Target, the hydrogenase maturation factor HypA: MHELSIAASIVEAVTESAAPYPGARVKEVRLRVGALASVIEDSLQFCWQLATEDTPLTGSVLVINKLPVIVHCEACGVDAEIDGVQSFRCPRCGELAADLRQGRELEIESIELEDPEPAQPGAGAREQAEERI

Starting design, an 86-residue minibinder: QIRKFHFELLNKNGNEFYKYEAEYDEDKLEDAQIEALENFFGEPLDEETEKKFLRLIKRGELFEETYEEDGEVYVEFGFNNPKYKQ

Backbone model:
């Protein structure tokens, strides 16, 4: 199980991203986690509390946005959400649809800071940029 | 004496999300708990992680409970649940 290492990597990345805002406390970190990312949510949440201890992220909330698997079906010409990770077949026609459009994400979606930053308008919007771990 | 040992991690709702079961010498419960944690993390438990665990327990932020039921030992850990901050 690798959720402690994932949490530690996110803490490191968030700490670096928050460095321009001295004195700000991290309130929330939001993640985009695809169904194929092999991450157990309850495990990551437990490890988050351990990984954030004694860091600028102590007491922060981890919000996990789970993303479904989306494949492109060449036979139908559409993108389709699939319910399983064991068979990549188009739910409309049943053909193999191996063109994965979504489902492997492990990315920081946003970082919320509690205290206002000095004189840098729009910094919070910039923190919504995707970061891959 | 060899006893059955249950190690459980609880989510924020107080429900178990991780279980580890083994038979261990009753005199070696600490070793059994370390083995369960190493199984959960998927890596050896280093000294810094162990010290963090103990600090969180001492501060009442990580709740730990050990009990017996039907001659079997249960150890449970959980974070940030009012039930665990007793």
């Amino acid at each position: 199980m690798h959720e402690l290492s994932i949490a530690a990597s996110i803490v490191e990345a968030v700490t670096e991203s928050a460095a321009p805002y001295p004195g700000a406390r991290v309130k929330e970190v939001r993640l985009r986690v695809g169904a194929l990312a092999s991450v157990i949510e309850d495990s990551l949440q437990f490890c988050w509390q351990l990984a954030t201890e004694d860091t600028p992220l102590t007491g922060s909330v981890l919000v996990i946005n789970k993303l479904p698997v989306i494949v492109h079906c060449e036979a139908c010409g559409v993108d389709a959400e699939i319910d399983g990770v064991q068979s990549f077949r188009c739910p409309r026609c049943g053909e193999l649809a191996a063109d994965l459009r979504q489902g492997r994400e492990l990315e920081i979606e946003s970082i919320e800071l509690e205290d206002p930053e000095p004189a840098q308008p729009g910094a919070g919007a910039r923190e919504q940029a995707e970061e891959r771990i | 004496q060899i006893r059955k040992f249950h190690f459980e991690l609880l989510n924020k709702n107080g429900n178990e999300f991780y279980k580890y079961e083994a038979e261990y010498d009753e005199d070696k419960l600490e070793d059994a708990q370390i083995e369960a944690l190493e199984n959960f993390f998927g890596e050896p438990l280093d000294e810094e992680t162990e010290k963090k665990f103990l600090r969180l327990i001492k501060r009442g932020e990580l709740f730990e409970e050990t009990y017996e039921e039907d001659g079997e030992v249960y150890v449970e850990f959980g974070f940030n649940n009012p039930k665990y901050k007793q």

The site is a mostly helical patch of HypA, where hydrophobic Leu4, Phe46, Cys47 and Leu50 are flanked by acidic Asp42, Glu53 and Asp54. The binder covers it with residues from its strands, two helices and loops. All structures and binding changes here come from computational prediction, not measurement. Each variant is made from and compared with the baseline, the best design so far.

## Variant 1

K52R with F79W is predicted to weaken binding greatly. In the starting binder, loop residue Phe79 rests against target Phe46 and Gln49, while Lys52 on helix 2 only grazes the site. The variant cannot be placed reliably, so crowding by the larger tryptophan is only a guess.

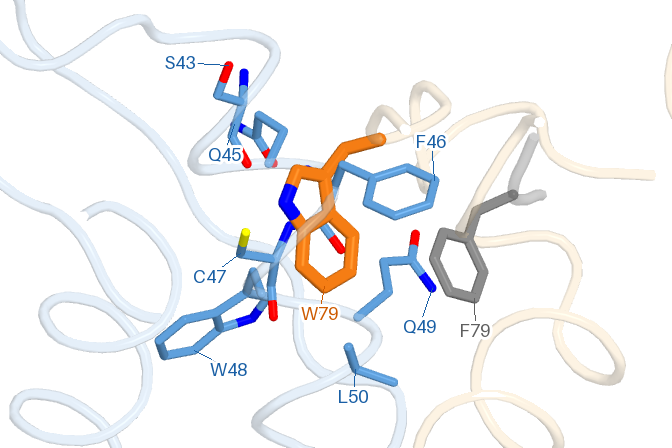
F79W overlaid on the earlier pose near target Phe46 and Gln49, with the old side chain gray, the new one orange and target residues blue. Here and below, any dashes link polar atoms that lie close in one sampled model; the discussion ignores those that don't recur across predictions.

## Variant 2

The D31E, E61K variant is predicted to bind more tightly than the baseline. Binder loop residue Glu61 puts a negative charge beside target Glu53, whereas lysine forms a salt bridge with it. Trading repulsion for attraction probably explains the gain, since binder position 31 on helix 1 has no lasting contact either way. Both mutations carry forward.

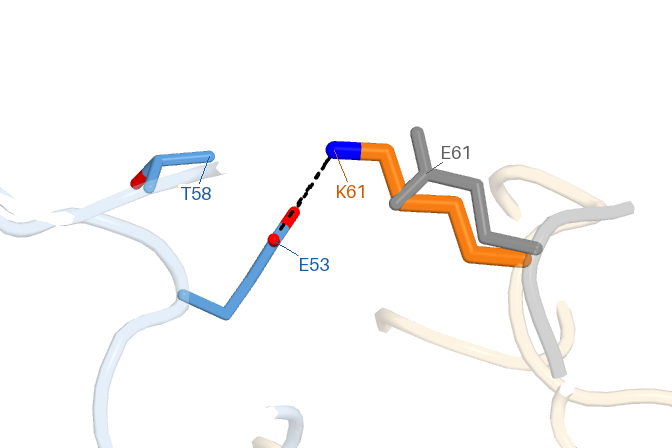
E61K with target Glu53 and Thr58.

## Variant 3

The complex bearing F41V, L56M and E64H is expected to be tighter than the baseline's. On binder helix 1, Phe41 contacts target His2, Leu4 and Leu50; the smaller valine keeps Leu4 and forms a backbone-to-backbone hydrogen bond with target Met1. On helix 2, Met56 covers target Leu50 and Glu53 as leucine does, and strand position 64 stays out of contact.

The binder also shifts. Its Phe77 reaches target Phe46, and its Leu62 and Gly78 backbone engage target Gln49, although some contacts go, including its Arg59 salt bridge to target Glu53. The new seating may explain the gain, but no single mutation can be credited. All three join the baseline.

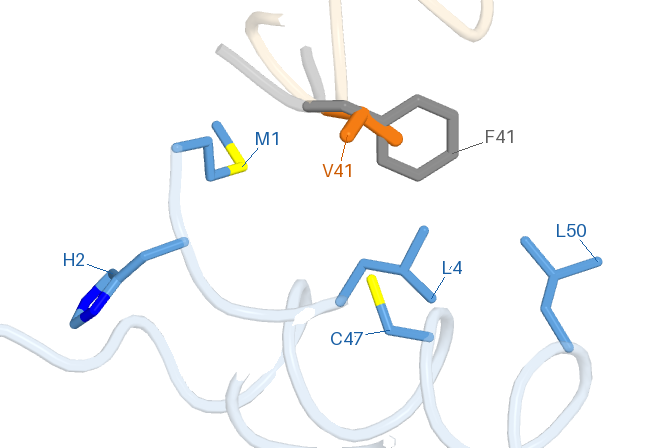
F41V with target Met1, His2, Leu4 and Leu50.

## Variant 4

After K12E, K58R and N80P, the binder is predicted to bind more loosely. In its loops, Glu12 loses the hydrogen bond Lys12 makes to target Gln45, while Pro80 gains a contact with target Gln49. Position 58 stays off the interface. Binder Phe17 and Leu62 both leave target Phe46, which may add to the cost.

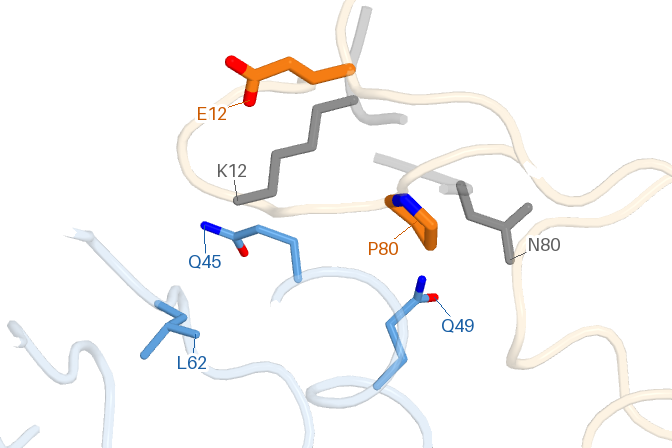
K12E and N80P with target Gln45 and Gln49.

## Variant 5

If the binder acquires L37E and L45M, the modelled complex is far less stable. Binder Leu37 on helix 1 lies against target Leu50, and loop residue Leu45 only brushes target Leu4. A charge facing a hydrophobic side chain is a plausible cause, but there is no dependable structure to check.

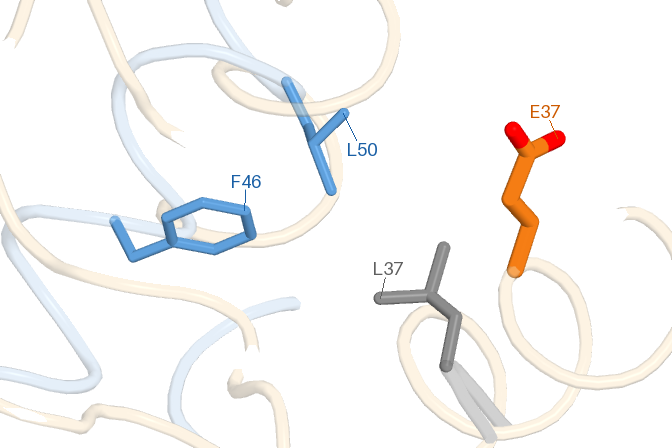
L37E overlaid on the earlier pose, with target Phe46 and Leu50.

## Variant 6

The L9W, K12T, F17H variant loses predicted affinity. On the binder's strands, Trp9 meets target Phe46 as leucine does, but the more polar His17 gives up that ring and keeps only target Asp42 and Ser43. The short Thr12 lacks lysine's hydrogen bond to target Gln45. These losses may outweigh new contacts with target Ser5 and Leu50.

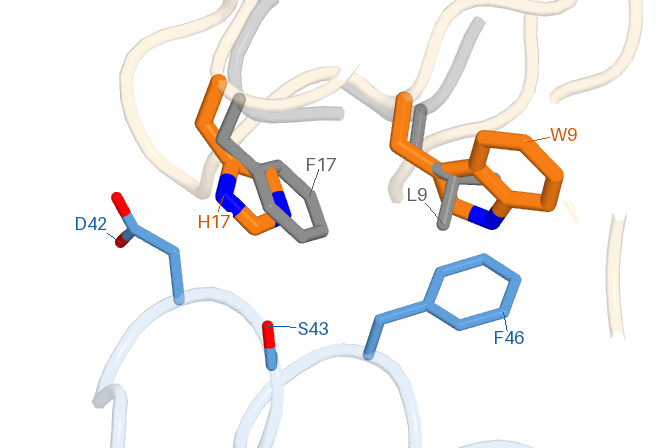
F17H and L9W with target Asp42, Ser43 and Phe46.

## Variant 7

Together, L9Y, L37I and K52Y sharply weaken predicted binding. In the baseline, binder Leu9 and Leu37 cover target Phe46 and Leu50 respectively, and Lys52 hydrogen-bonds to the backbone of target Leu50 and Glu53. Tyrosine may be unable to replace those bonds, but the variant's placement is too uncertain to tell.

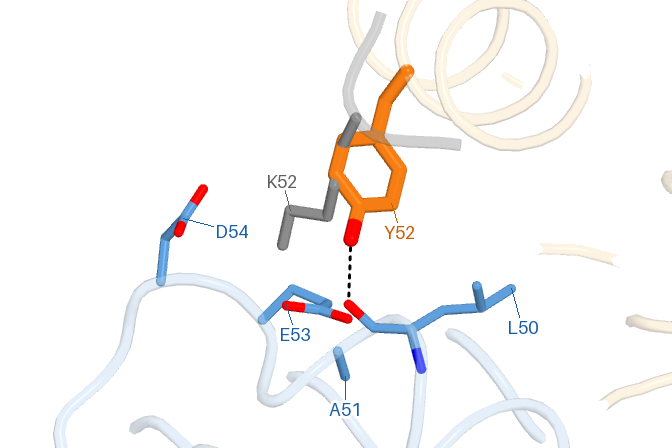
K52Y with target Leu50, Ala51, Glu53 and Asp54.

## Variant 8

The F17L, L62K, F79M variant is computed to bind much less tightly than the baseline. Binder Leu17 keeps target Asp42 but loses Ser43 and Phe46, and charged Lys62 abandons leucine's loop contacts with target Phe46 and Gln49. The binder shifts, and its Asn11 loses a hydrogen bond to target Asp42. Binder Met79 adds a contact with target Phe46, apparently too little to compensate.

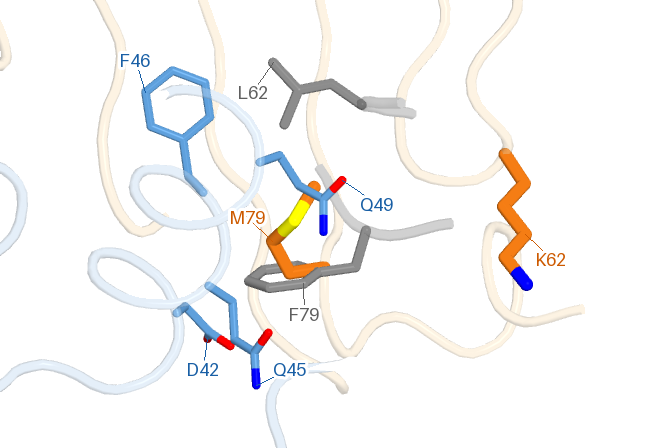
F79M and L62K with target Gln45, Phe46 and Gln49, the old binder overlaid on the new pose.

## Variant 9

The complex bearing V41F, K61E and G78A is predicted to be far looser than the baseline's. Binder Glu61 again sets a like charge near target Glu53, and loop residue Ala78 loses glycine's backbone hydrogen bond to target Gln49. Phe41 touches more of the target than valine but lacks its backbone bond to target Met1. The extra packing seems not to repay these polar losses.

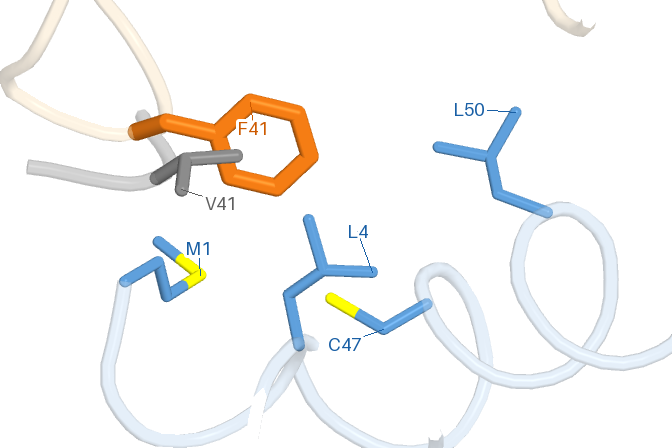
V41F with target Met1, Leu4, Cys47 and Leu50.

## Variant 10

After K19E, D25E and F40L, the binder is expected to bind more loosely. Its Phe40 on helix 1 spans target Met1, Ser43, Phe46 and Cys47, whereas leucine reaches only Phe46, and the neighbouring Val41 loses its backbone bond. Binder positions 19 and 25 on strand 2 make no persistent contact, so the missing ring is the likeliest cause.

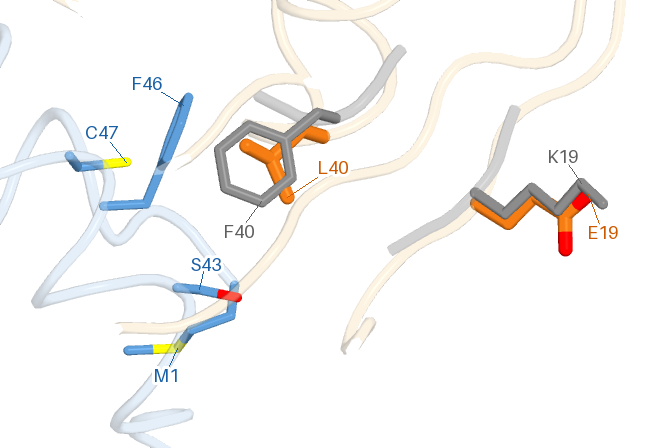
F40L and K19E with target Met1, Ser43, Phe46 and Cys47.

## Variant 11

With R55K, M56D and F79H, the computed complex becomes much less stable. On binder helix 2, Lys55 preserves arginine's salt bridge to target Asp54, but Asp56 loses methionine's contact with target Leu50 and brings negative charge near target Glu53. Binder His79 only skims target Gln45 and Gln49, where phenylalanine packs. The last two mutations look the most costly.

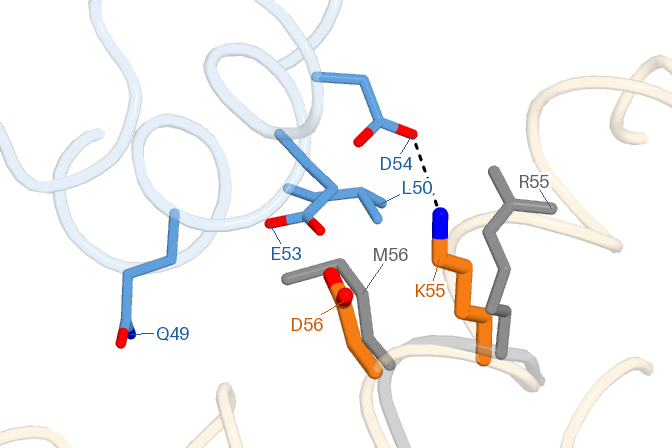
M56D and R55K with target Leu50, Glu53 and Asp54.

## Variant 12

The F53Y, M56I, Y84L variant loses a great deal of predicted affinity. On binder helix 2, Tyr53 and Ile56 keep the old contacts, and Tyr53 adds target Leu4. In the binder's loops, Leu84 loses tyrosine's contact with target Val61, Lys61 stops packing against target Glu53, and Gly78 loses its bond to target Gln49. These changes do not clearly explain so large a drop.

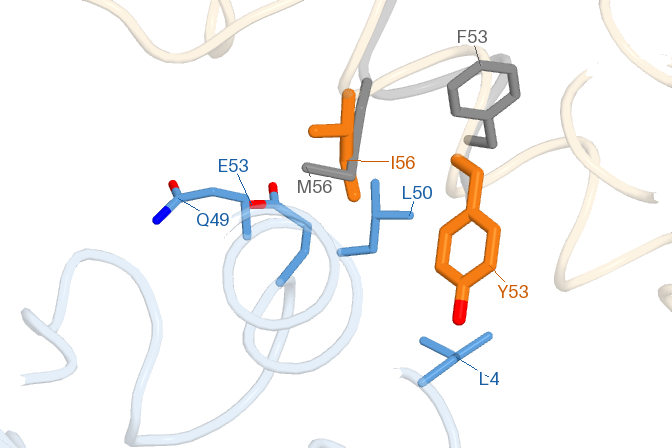
M56I and F53Y with target Leu4, Leu50 and Glu53.

## Variant 13

K12L with F79I weakens modelled binding. Binder Leu12 cannot make lysine's hydrogen bond to target Gln45, and Ile79 keeps target Gln45 but loses Gln49. As in variant 4, binder Phe17 and Leu62 leave target Phe46, and new contacts from binder Asn80 and Asn81 seem not to make up the difference.

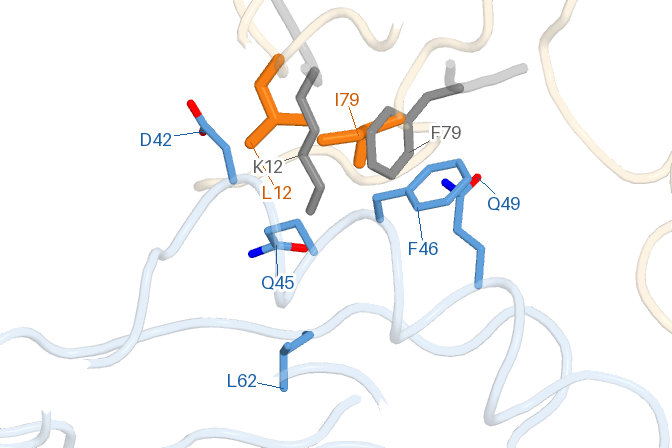
F79I and K12L with target Gln45, Phe46 and Gln49.

## Variant 14

The F40W, V41M, K52L variant is predicted to bind less tightly than the baseline. Binder Trp40 retains phenylalanine's contacts and adds a hydrogen bond to target Ser43. However, Met41 and Leu52 lose the bonds that valine and lysine make to the target backbone, and the binder shifts, taking its Phe77 off target Phe46. The tryptophan itself may therefore be tolerable.

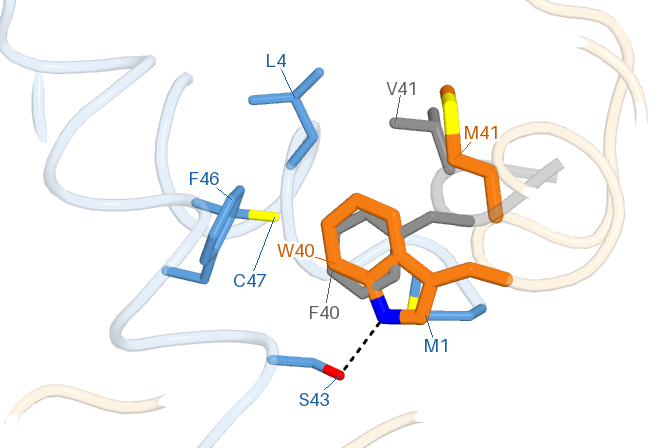
F40W and V41M with target Met1, Leu4, Ser43 and Phe46.

## Variant 15

The complex bearing F40N, R55Y and K61N is expected to be much looser than the baseline's. The binder gives up the broadly packed Phe40 ring and the positive charges facing target Asp54 and Glu53. Any of these could matter, but no trustworthy arrangement emerges to show the new contacts.

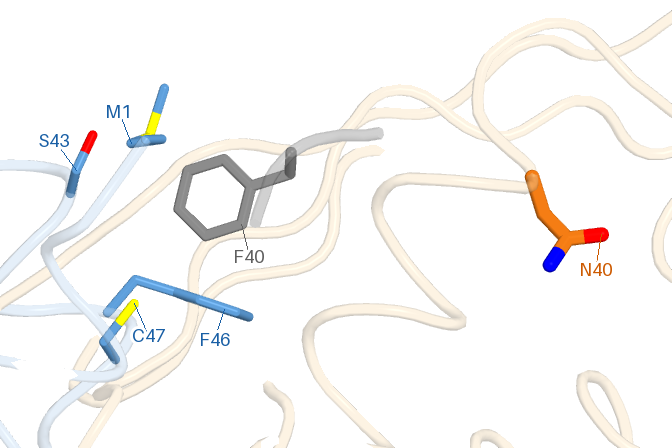
F40N overlaid on the earlier pose, with target Met1, Ser43, Phe46 and Cys47.

## Variant 16

After K52E, F53M and K61F, predicted binding is far looser. In the baseline, both binder lysines lie against target Glu53, and binder Phe53 meets target Leu50. The variant has no reliable placement, though removing two positive charges and adding a negative one probably suits this acidic edge poorly.

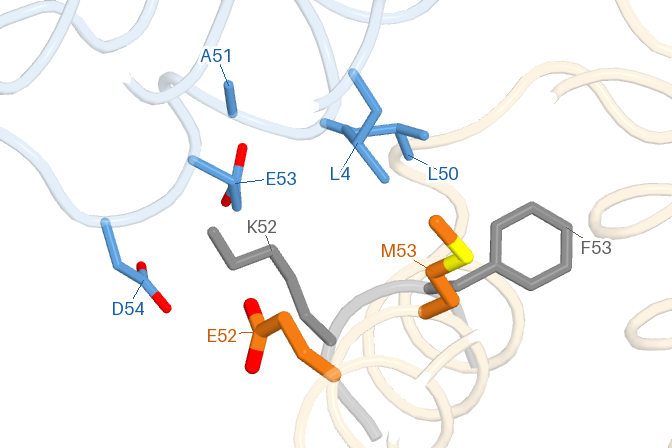
K52E and F53M with target Leu50, Glu53 and Asp54.

## Variant 17

If the binder takes on N11Y, K12R and F79Q, the complex is predicted to be much less stable. Binder Asn11 on strand 1 and the adjacent Lys12 hydrogen-bond to target Asp42 and Gln45 respectively, while Phe79 lies against target Gln45 and Gln49. The mutations may disrupt this whole group, but where the variant sits is unresolved.

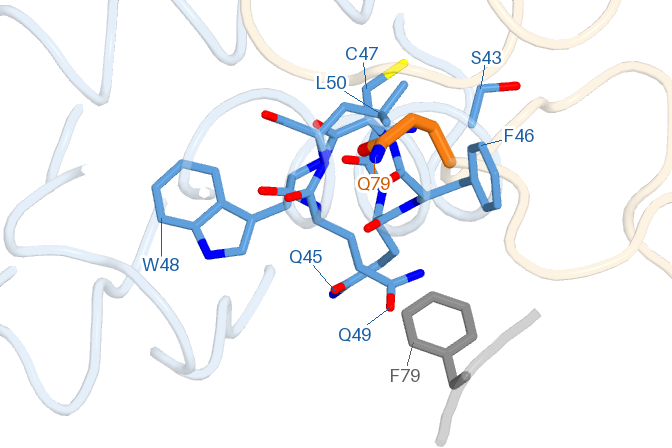
F79Q overlaid on the earlier pose, with target Gln45, Phe46 and Gln49.

## The best design and what the predictions favor

Variant 3 is the best overall, carrying D31E, F41V, L56M, E61K and E64H. It has a confidently modelled interface and is predicted to bind more tightly than the start.

Final sequence: QIRKFHFELLNKNGNEFYKYEAEYDEDKLEEAQIEALENFVGEPLDEETEKKFLRMIKRGKLFHETYEEDGEVYVEFGFNNPKYKQ

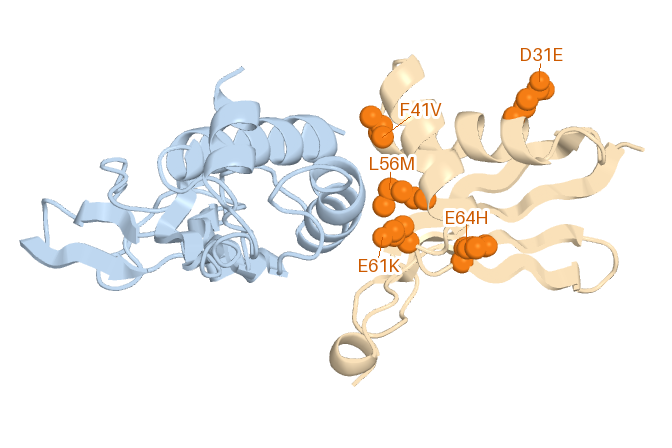
The final complex, with the target pale blue, the binder pale orange and side chains that differ from the start as orange spheres.

Every variant combines mutations, so preferences at single positions are inferences. At the center, the predictions favor hydrophobic cover: binder Leu9, Phe17, Phe40, Leu62 and Phe77 around target Phe46, and binder Leu37, Phe53 and Met56 on target Leu50. A broad aromatic ring suits binder position 40, with compact valine beside it at 41. Binder Phe79 and Tyr84 extend the packing to target Gln45, Gln49 and Val61.

At the rim, they favor positive side chains at binder positions 52, 55 and 61, facing target Glu53 and Asp54. They also favor keeping the hydrogen bonds made by binder Asn11, Lys12 and Lys52 and by the backbone of Val41 and Gly78. They disfavor acids near target Glu53, charged or polar replacements in the hydrophobic center, and added bulk that comes at the expense of those hydrogen bonds.